Mutating an antibody Fv against bacterial glycine cleavage system H protein

Target, glycine cleavage system H protein: MSITEKILCSKSHEFLLDNGDNTFTIGLTDYAVEQLGDIVFLELPEVDTEYKKGETFATIESVKAASEIYMPISGKIIEINEEAVDSPEILNEDSYEKGWLVKIEATGDAANEQNDLLEYEDYKEELE

Starting Fv: VH: QVQLQQWGAGLLKPSETLSLTCAVYGGSLRGEISSWIRQPPGKGLEWIGEIDSSGFRNYNPSLKSRVTMSVDTSKNQFSLKVSSVTAADTAVYFCARHFIFSRYFDVWGKGTTVTVSS VL: QSVLTQPPSASGTPGQRVSISCSGSSSNIGSHAVWWYQQLPGTAPKLLIFLTYYRPSGVPDRFSGSKSGTSASLAISGLRSEDEADYYCAALEGRDLRAVFGTGTKVTVL

In silico complex, binder last:
């Protein structure tokens, strides 16, 4: 299965990958990064910080805009992508395997909180 | 430079449907979120709702039973309808937009005054 | 409907510093960045501050934003007559990407 067959997407364009052990990988969809353009700055949270679904956990800046990045489900940060902070342009190369942002341990009702997220093919149809 | 031009009927009677249109010049609806915000006379701003280029809609819960937004990508336009208007719907209505990943409204229309008579 | 609370007015003389508070809750300001808009009489609002702290190009550095907990603040240093306007804070509310605005503050330059 390709990575896009395994992710859920939010309407604010974050992806959620279930790692299978109550941990999840979070980043921006390829569409989000394409629309942002060249990524120049990324600010990620400290490990062990807890966020609720919908809460801002990071900020990103491109040549076009600055934006917040929102938690697709509630969780505690267990890992950040230090390479992405050091070299934000890797998001433009690959927003999924190289350009993931954080890994979390879910802290809320993860199954219920995923109900408004879309599989990638349905997400793409909303974009047209 | 992106600009928004808006139009629609400014004087309505109670129970009528408010209908406004906003056109985008110097840019595209794609990659943008299109929104309507209103301001009653002498009062603050109220977010009505937003629509993306695919037609996905997000409305203010207090208004959503009466609000419909639409997009026409071939004309680079988006629209607002508010049904069953009352005097409480009297306001200046602004169209606005933001880049899909920014939540700040960086381009605004000049506003359309809508008055609902008694 | 959620709303962010601002003082209805603030005033100062030219050269003074004026601060405008914006009070919210854990579900809006406590969870999200804050934006500020300036609205001159008879015009549409204009973005003044984004992501709580940052000025878009063309906004003078005498405007600054901050937040602490569930409250945010806009400061105008070196007040000028052209700063006489209404000022609105804004943030997302909850998890639904819904924007909420502050009640607005009229700044008067004496």
């Amino acid at each position: 299965m390709s990575i896009t067959e395994k992710i859920l997407c939010s309407k604010s364009h974050e992806f959620l990958l279930d790692n299978g052990d109550n941990t999840f990988t979070i980043g921006l969809t390829d569409y989000a990064v394409e629309q942002l353009g060249d990524i120049v700055f990324l600010e990620l949270p400290e490990v062990d910080t807890e966020y609720k679904k919908g809460e801002t956990f990071a900020t990103i800046e491109s040549v076009k805009a600055a934006s917040e990045i929102y938690m697709p489900i509630s969780g505690k940060i267990i890992e950040i992508n230090e390479e992405a902070v050091d070299s934000p342009e890797i998001l433009n190369e690959d927003s999924y395997e190289k350009g993931w942002l954080v890994k979390i341990e879910a802290t809320g009702d993860a199954a219920n909180e995923q109900n408004d997220l879309l599989e990638y093919e349905d997400y793409k149809e909303e974009l047209e | 430079q992106v600009q928004l031009q808006q139009w629609g009927a400014g004087l309505l009677k109670p129970s009528e449907t408010l209908s406004l249109t906003c056109a985008v010049y110097g840019g595209s609806l794609r990659g943008e979120i299109s929104s309507w915000i209103r301001q009653p006379p002498g009062k603050g701003l109220e977010w009505i709702g937003e629509i993306d280029s695919s037609g996905f809609r997000n409305y203010n819960p207090s208004l959503k039973s009466r609000v419909t937004m639409s997009v026409d990508t071939s004309k680079n336009q988006f629209s607002l309808k508010v049904s069953s208007v009352t005097a409480a719907d009297t306001a200046v209505y602004f169209c606005a937009r933001h880049f899909i990943f920014s939540r700040y409204f960086d381009v605004w229309g000049k506003g359309t005054t809508v008055t609902v008579s008694s | 409907q959620s709303v962010l609370t601002q003082p209805p007015s603030a005033s100062g003389t030219p050269g003074q510093r004026v601060s405008i508070s914006c009070s919210g809750s854990s579900s809006n300001i406590g969870s999200h960045a804050v934006w500020w808009y300036q609205q001159l009489p008879g015009t549409a609002p204009k973005l003044l501050i984004f992501l709580t702290y940052y000025r878009p190009s063309g906004v003078p550095d005498r405007f600054s934003g901050s937040k602490s907990g569930t409250s945010a603040s806009l400061a105008i240093s070196g007040l000028r007559s052209e700063d006489e306007a209404d000022y609105y804070c804004a943030a997302l509310e909850g998890r639904d990407l819904r924007a909420v605005f502050g009640t607005g503050t009229k700044v008067t330059v004496l």

The site centres on target strand residues H13, A65 to E68 and Y70, with helical A32, Q35 and L36 alongside. Loops contribute K11 and K53 to T56, and the acidic C-terminus adds E126 to E128. In the starting Fv, CDR-H3 lies against the helix and strands, CDR-H2 meets K11 and the C-terminus, and VL covers E68 and Y70.

Antibody residues carry a VH or VL prefix, and unprefixed residues belong to the target. Numbering is sequential along each chain. Nothing here has been assayed; all structures and effects on binding are a model's predictions.

Design 1 makes VH S54L and VL L92Y in the starting Fv, and it ranks lower. Originally, VH S54 hydrogen-bonds to the E126 backbone and lies against E126 and E128, while VL L92 rests on Y70. The mutant cannot be placed reliably, so its contacts are unknown. Leucine has no hydroxyl for that bond, and either larger side chain might crowd the interface, but the two effects cannot be separated. The starting Fv remains the current lead.

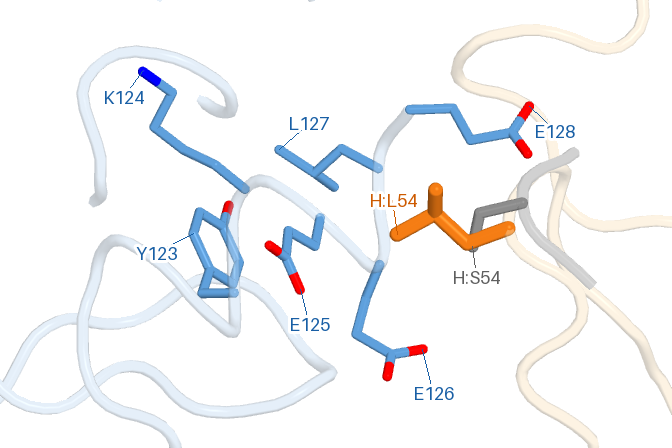
VH S54L is overlaid on the earlier pose near target Y123 to E128, with the old side chain gray, the new one orange and target residues blue. These views use one predicted model apiece and draw its polar contacts as dashes; the text follows the consensus of the predictions, so the two can differ.

Design 2, VH F99N, comes out behind in the prediction. VH F99 in CDR-H3 sits against Q35, L36 and A65, a largely nonpolar surface, and with asparagine the model finds no dependable binding arrangement. A small polar amide is probably a poor substitute for a ring that spans this patch. The phenylalanine stays.

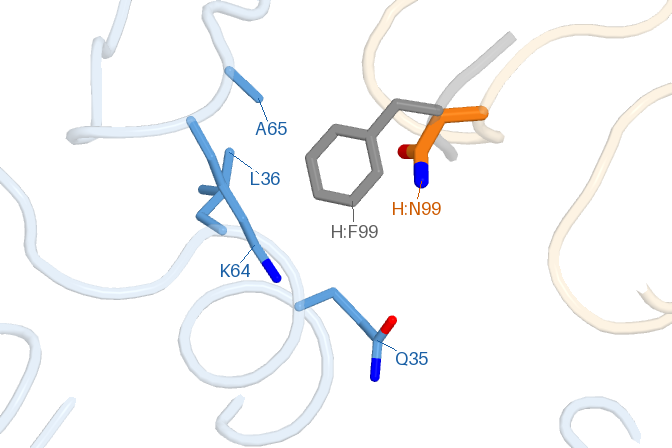
VH F99N is shown with target Q35, L36, K64 and A65.

Design 3 introduces VL R95P and outperforms the current lead in silico. The CDR-L3 arginine forms a salt bridge with E113 but also lies against the positively charged K53. Proline gives up the bridge and only grazes K53 and G54. Elsewhere, the VL S31 backbone gains a hydrogen bond to T56, and VH I100 loses contact with H13. Removing a positive charge beside K53, or stiffening the loop, may be worth more than the salt bridge. VL R95P is carried forward.

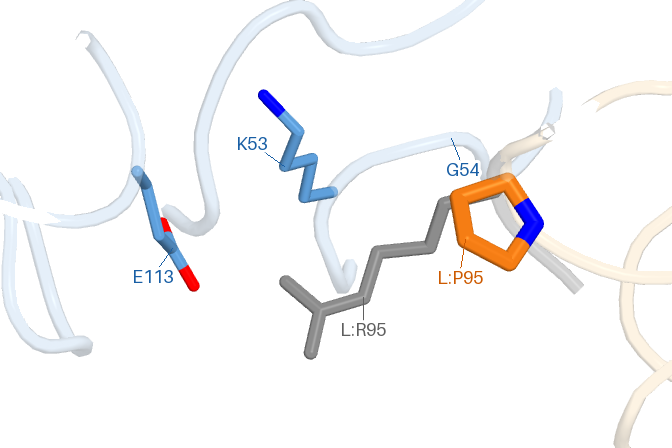
VL R95P is shown with target K53, G54 and E113.

With VH F101H and VL L51K, design 4 ranks far lower. In the current lead, VH F101 nestles among H13, A32, Q35 and L36, its backbone hydrogen-bonded to S67, and VL L51 in CDR-L2 touches A66, S67 and E68. The mutant yields no trustworthy pose. Both mutations put polar groups where hydrophobic ones meet the target, and shedding their water could be costly, even for a lysine near E68. Either or both may be responsible, and neither is kept.

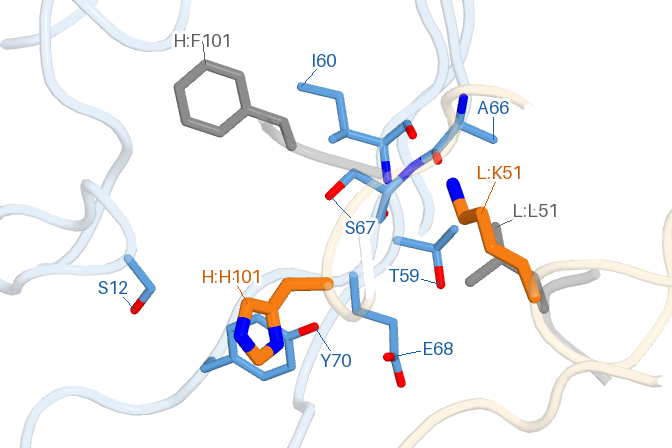
VH F101H and VL L51K are overlaid on the earlier pose, with target residues including S12, T59, A66, S67 and E68.

Design 5, VH S54G, is predicted to bind more tightly. This CDR-H2 position loses its hydrogen bond to the E126 backbone, and glycine merely brushes E126 and E128. Meanwhile, VH I100 regains contact with H13. Having no side chain here may let the loop settle more comfortably beside the C-terminus. This becomes the current lead.

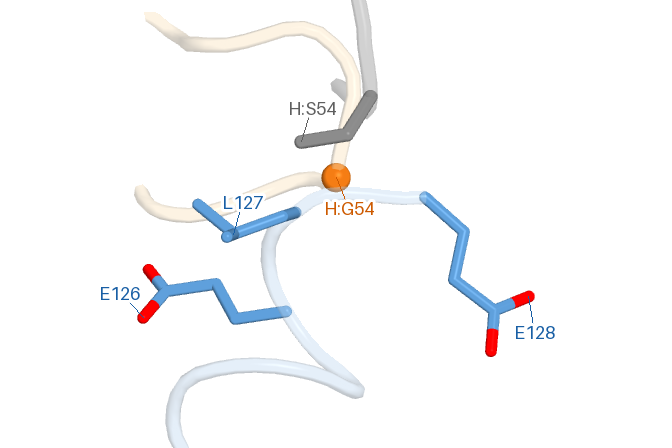
VH S54G is shown with target E126, L127 and E128.

Design 6 tries VL L51M and ranks about level with the current lead. Leucine contacts A66 and E68, whereas the longer methionine reaches T59, S67 and E68. The strand surface seems to accept either hydrophobic side chain, with one set of contacts traded for another. The current lead keeps leucine.

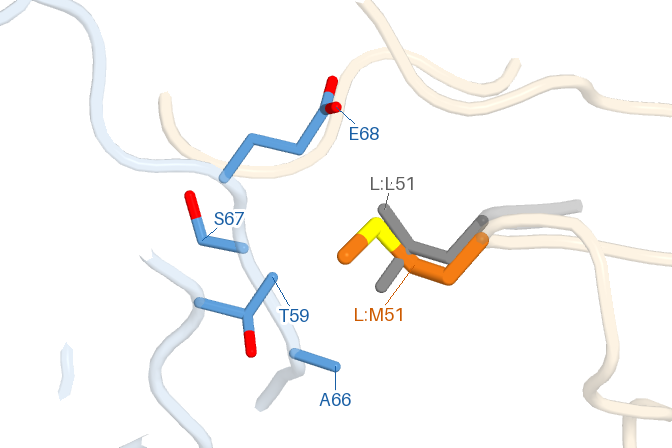
VL L51M is shown with target T59, A66, S67 and E68.

In design 7, VH R103L, the modelled interface deteriorates sharply. The CDR-H3 arginine makes only glancing contact with S12 and Y70, yet the leucine variant cannot be docked with confidence. Such light contacts do not explain so large a drop, and an effect on loop conformation is one possibility. The mutation is dropped.

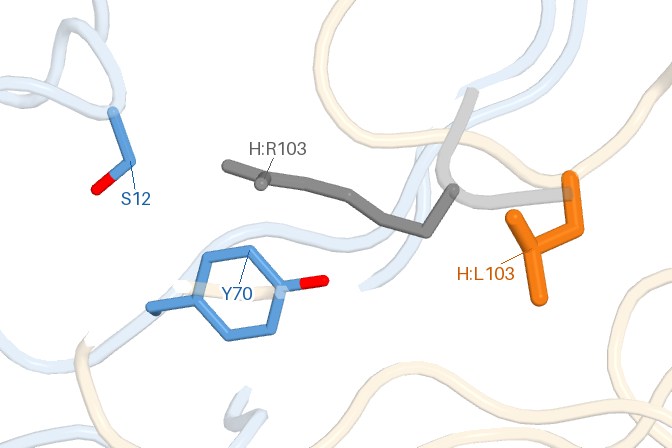
VH R103L is shown with target S12 and Y70.

Design 8 pairs VH F56W with VH F101L and comes out ahead in the prediction. VH W56 in CDR-H2 lies along K11 as the phenylalanine does, perhaps offering the lysine's carbon chain a broader face. VH L101 gives up Q35 but retains H13, A32, L36 and the backbone hydrogen bond to S67, so an aromatic ring appears unnecessary there. VH S102 also gains a hydrogen bond to S67. Neither mutation can be credited alone, and both enter the current lead.

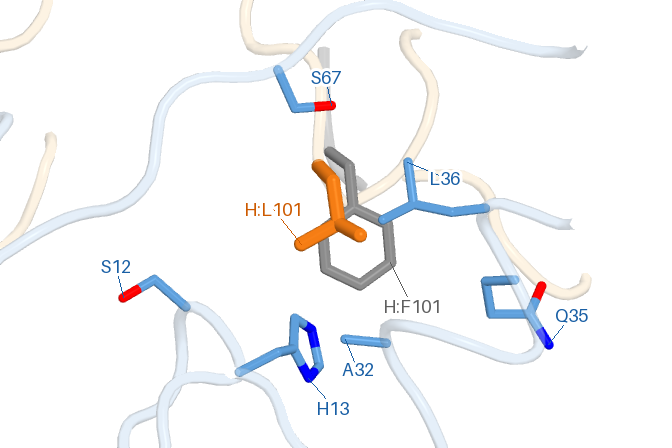
VH F101L is shown with target S12, H13, A32, Q35, L36 and S67.

Design 9, VH W56E, is predicted to bind more weakly. The ring's contact with K11 gives way to a salt bridge with the same lysine, but the new carboxylate also sits near E126. Repulsion and the loss of nonpolar surface probably outweigh the ion pair, which shows why a charge must be judged against all its neighbours. Tryptophan is retained.

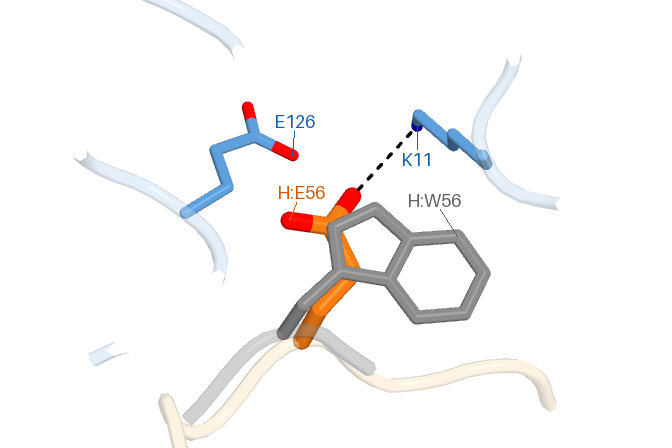
VH W56E is shown with target K11 and E126.

Design 10 makes VH G54D and falls far behind in the prediction. Where glycine skims E126, L127 and E128, aspartate presses against them and hydrogen-bonds to the L127 and E128 backbone. VH Y104 gains a hydrogen bond to the A66 backbone and VL F50 comes into contact with A66, while VL H32 loses a hydrogen bond to the backbone of target G54. Despite the added contacts, holding a carboxylate against this acidic tail is likely to be costly, and glycine's backbone freedom is lost too. The current lead is unchanged.

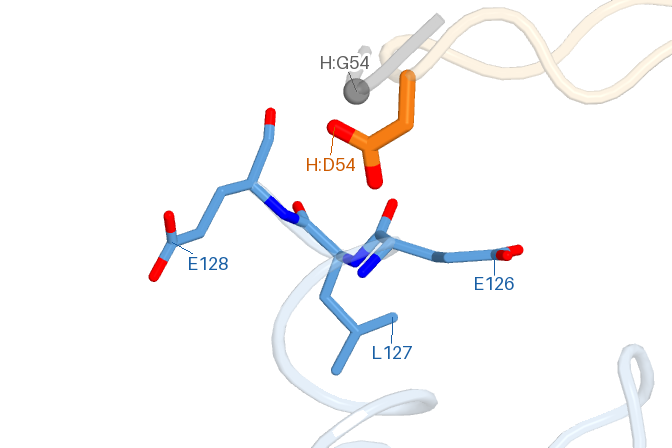
VH G54D is shown with target E126, L127 and E128.

Design 11 combines VH R57T and VH I100V, and it ranks higher. Neither arginine nor threonine at VH 57 in CDR-H2 makes lasting contact with the target. VH I100 touches H13, Y31 and Q35, and the shorter valine keeps only Q35. The contacts do not account for the gain, which could come from either mutation. Both are carried forward.

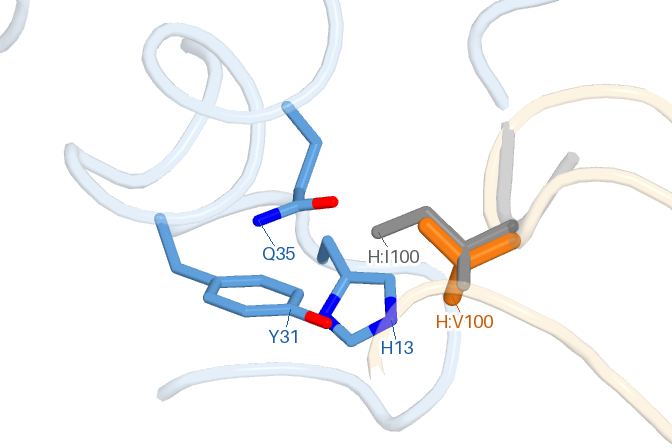
VH I100V is shown with target H13, Y31 and Q35.

Design 12 carries VH N58L, VH S102A and VL Y54E, and performs about the same in silico. VH 58 in CDR-H2 and VL 54 in CDR-L2 have no persistent target contact before or after. VH A102 loses serine's hydrogen bond to the A66 backbone and hardly reaches A66 and S67. That bond may be worth little, unless the other mutations offset its loss. None is adopted.

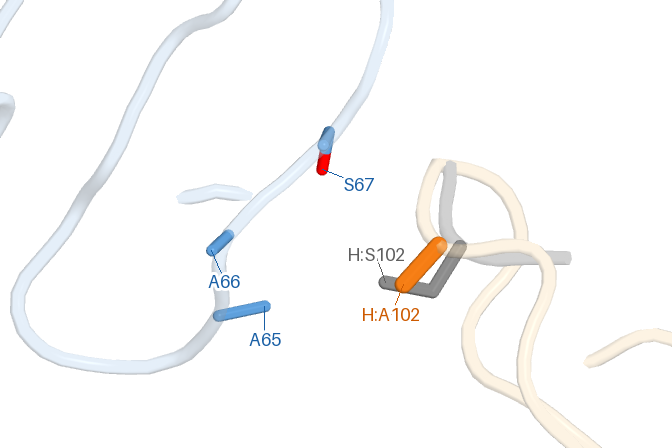
VH S102A is shown with target A65, A66 and S67.

Design 13, with VH R30S, VH F99L and VL Y53N, underperforms in silico. VH 30 in CDR-H1 loses a faint contact with L127, and VL 53 in CDR-L2 has no stable contact in either form. VH F99 covers Q35, L36, K64 and A65, but leucine holds none of them steadily, and VH V100 also slips off Q35. Together with design 2, this suggests that the patch needs the ring's reach as well as its hydrophobicity, although VH F99L is not tested alone. All three mutations are discarded.

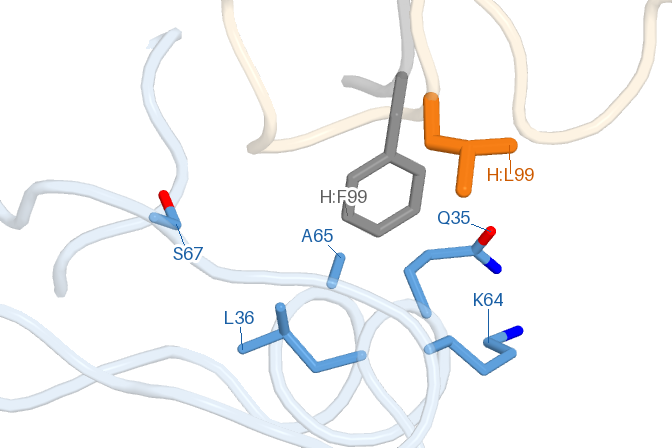
VH F99L is shown with target Q35, L36, K64, A65 and S67.

Design 14 brings together VH R103P, VH F105M and VL L51M, and the modelled interface improves. Proline at VH 103 only grazes Y70, as arginine does, and VH 105 in CDR-H3 makes no consistent contact either way. VL M51 keeps A66 and E68 and adds T59 and S67. Hydrogen bonds appear from VH Y104 to the A66 backbone and from VL Y54 to E61, although VH D52 now lies near the like-charged E126. Since VL L51M alone makes little difference in design 6, a reshaped CDR-H3 is a plausible cause, but no single mutation can be credited. In the light of design 7, VH 103 seems to depend more on conformation than on positive charge. All three mutations are kept.

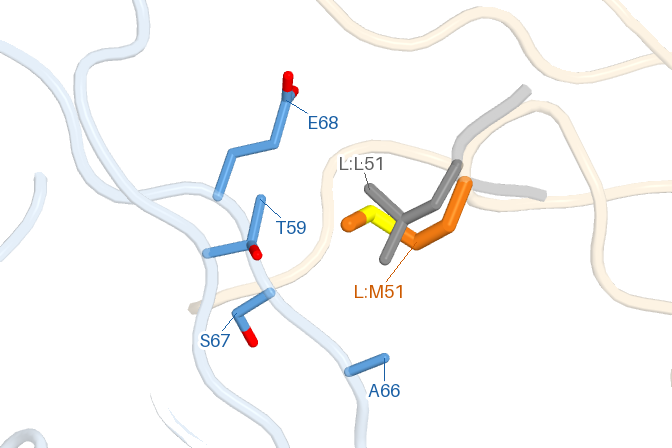
VL L51M is shown with target T59, A66, S67 and E68.

Design 14 is the best overall and ranks far higher than the starting Fv, with a confidently predicted interface. It carries VH S54G, F56W, R57T, I100V, F101L, R103P and F105M, together with VL L51M and R95P.

Final Fv: VH: QVQLQQWGAGLLKPSETLSLTCAVYGGSLRGEISSWIRQPPGKGLEWIGEIDSGGWTNYNPSLKSRVTMSVDTSKNQFSLKVSSVTAADTAVYFCARHFVLSPYMDVWGKGTTVTVSS VL: QSVLTQPPSASGTPGQRVSISCSGSSSNIGSHAVWWYQQLPGTAPKLLIFMTYYRPSGVPDRFSGSKSGTSASLAISGLRSEDEADYYCAALEGPDLRAVFGTGTKVTVL

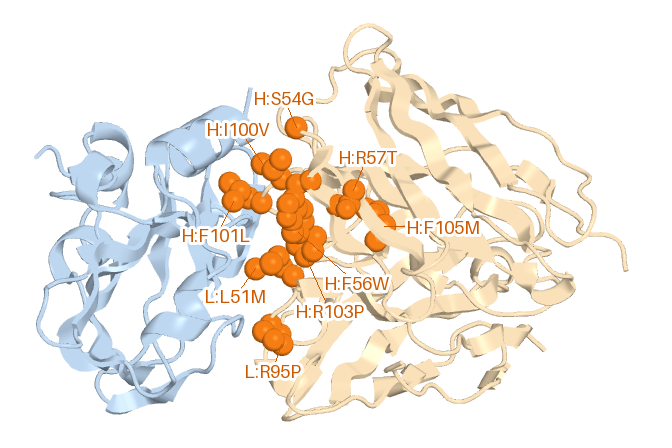
The whole final complex is shown with the target pale blue, the Fv pale orange and side chains that differ from the start as orange spheres.

Against this target, the predictions favor a hydrophobic CDR-H3 over H13, A32, Q35, L36 and A65: phenylalanine at VH 99, a nonpolar residue such as leucine at VH 101, and no more than valine needed at VH 100. They also favor an aromatic face at VH 56 against K11, leucine or methionine at VL 51 over the strands, and glycine at VH 54 beside the C-terminus. Around these, VL H32, VL L92 and VL L97 cover Y70, and hydrogen bonds involving backbone atoms link CDR-H3 to A66 and S67 and CDR-L1 to T56 and E68. Proline is favored at VL 95 and accommodated, in combination, at VH 103.

The predictions argue against acidic side chains at VH 54 and VH 56, a smaller residue at VH 99, and leucine at VH 103. Less certainly, since the mutations come in pairs, they discourage polar residues at VH 101 and VL 51 and added bulk at VH 54 and VL 92. On this surface they favor nonpolar fit and compatible neighbouring charges over an extra salt bridge or hydrogen bond.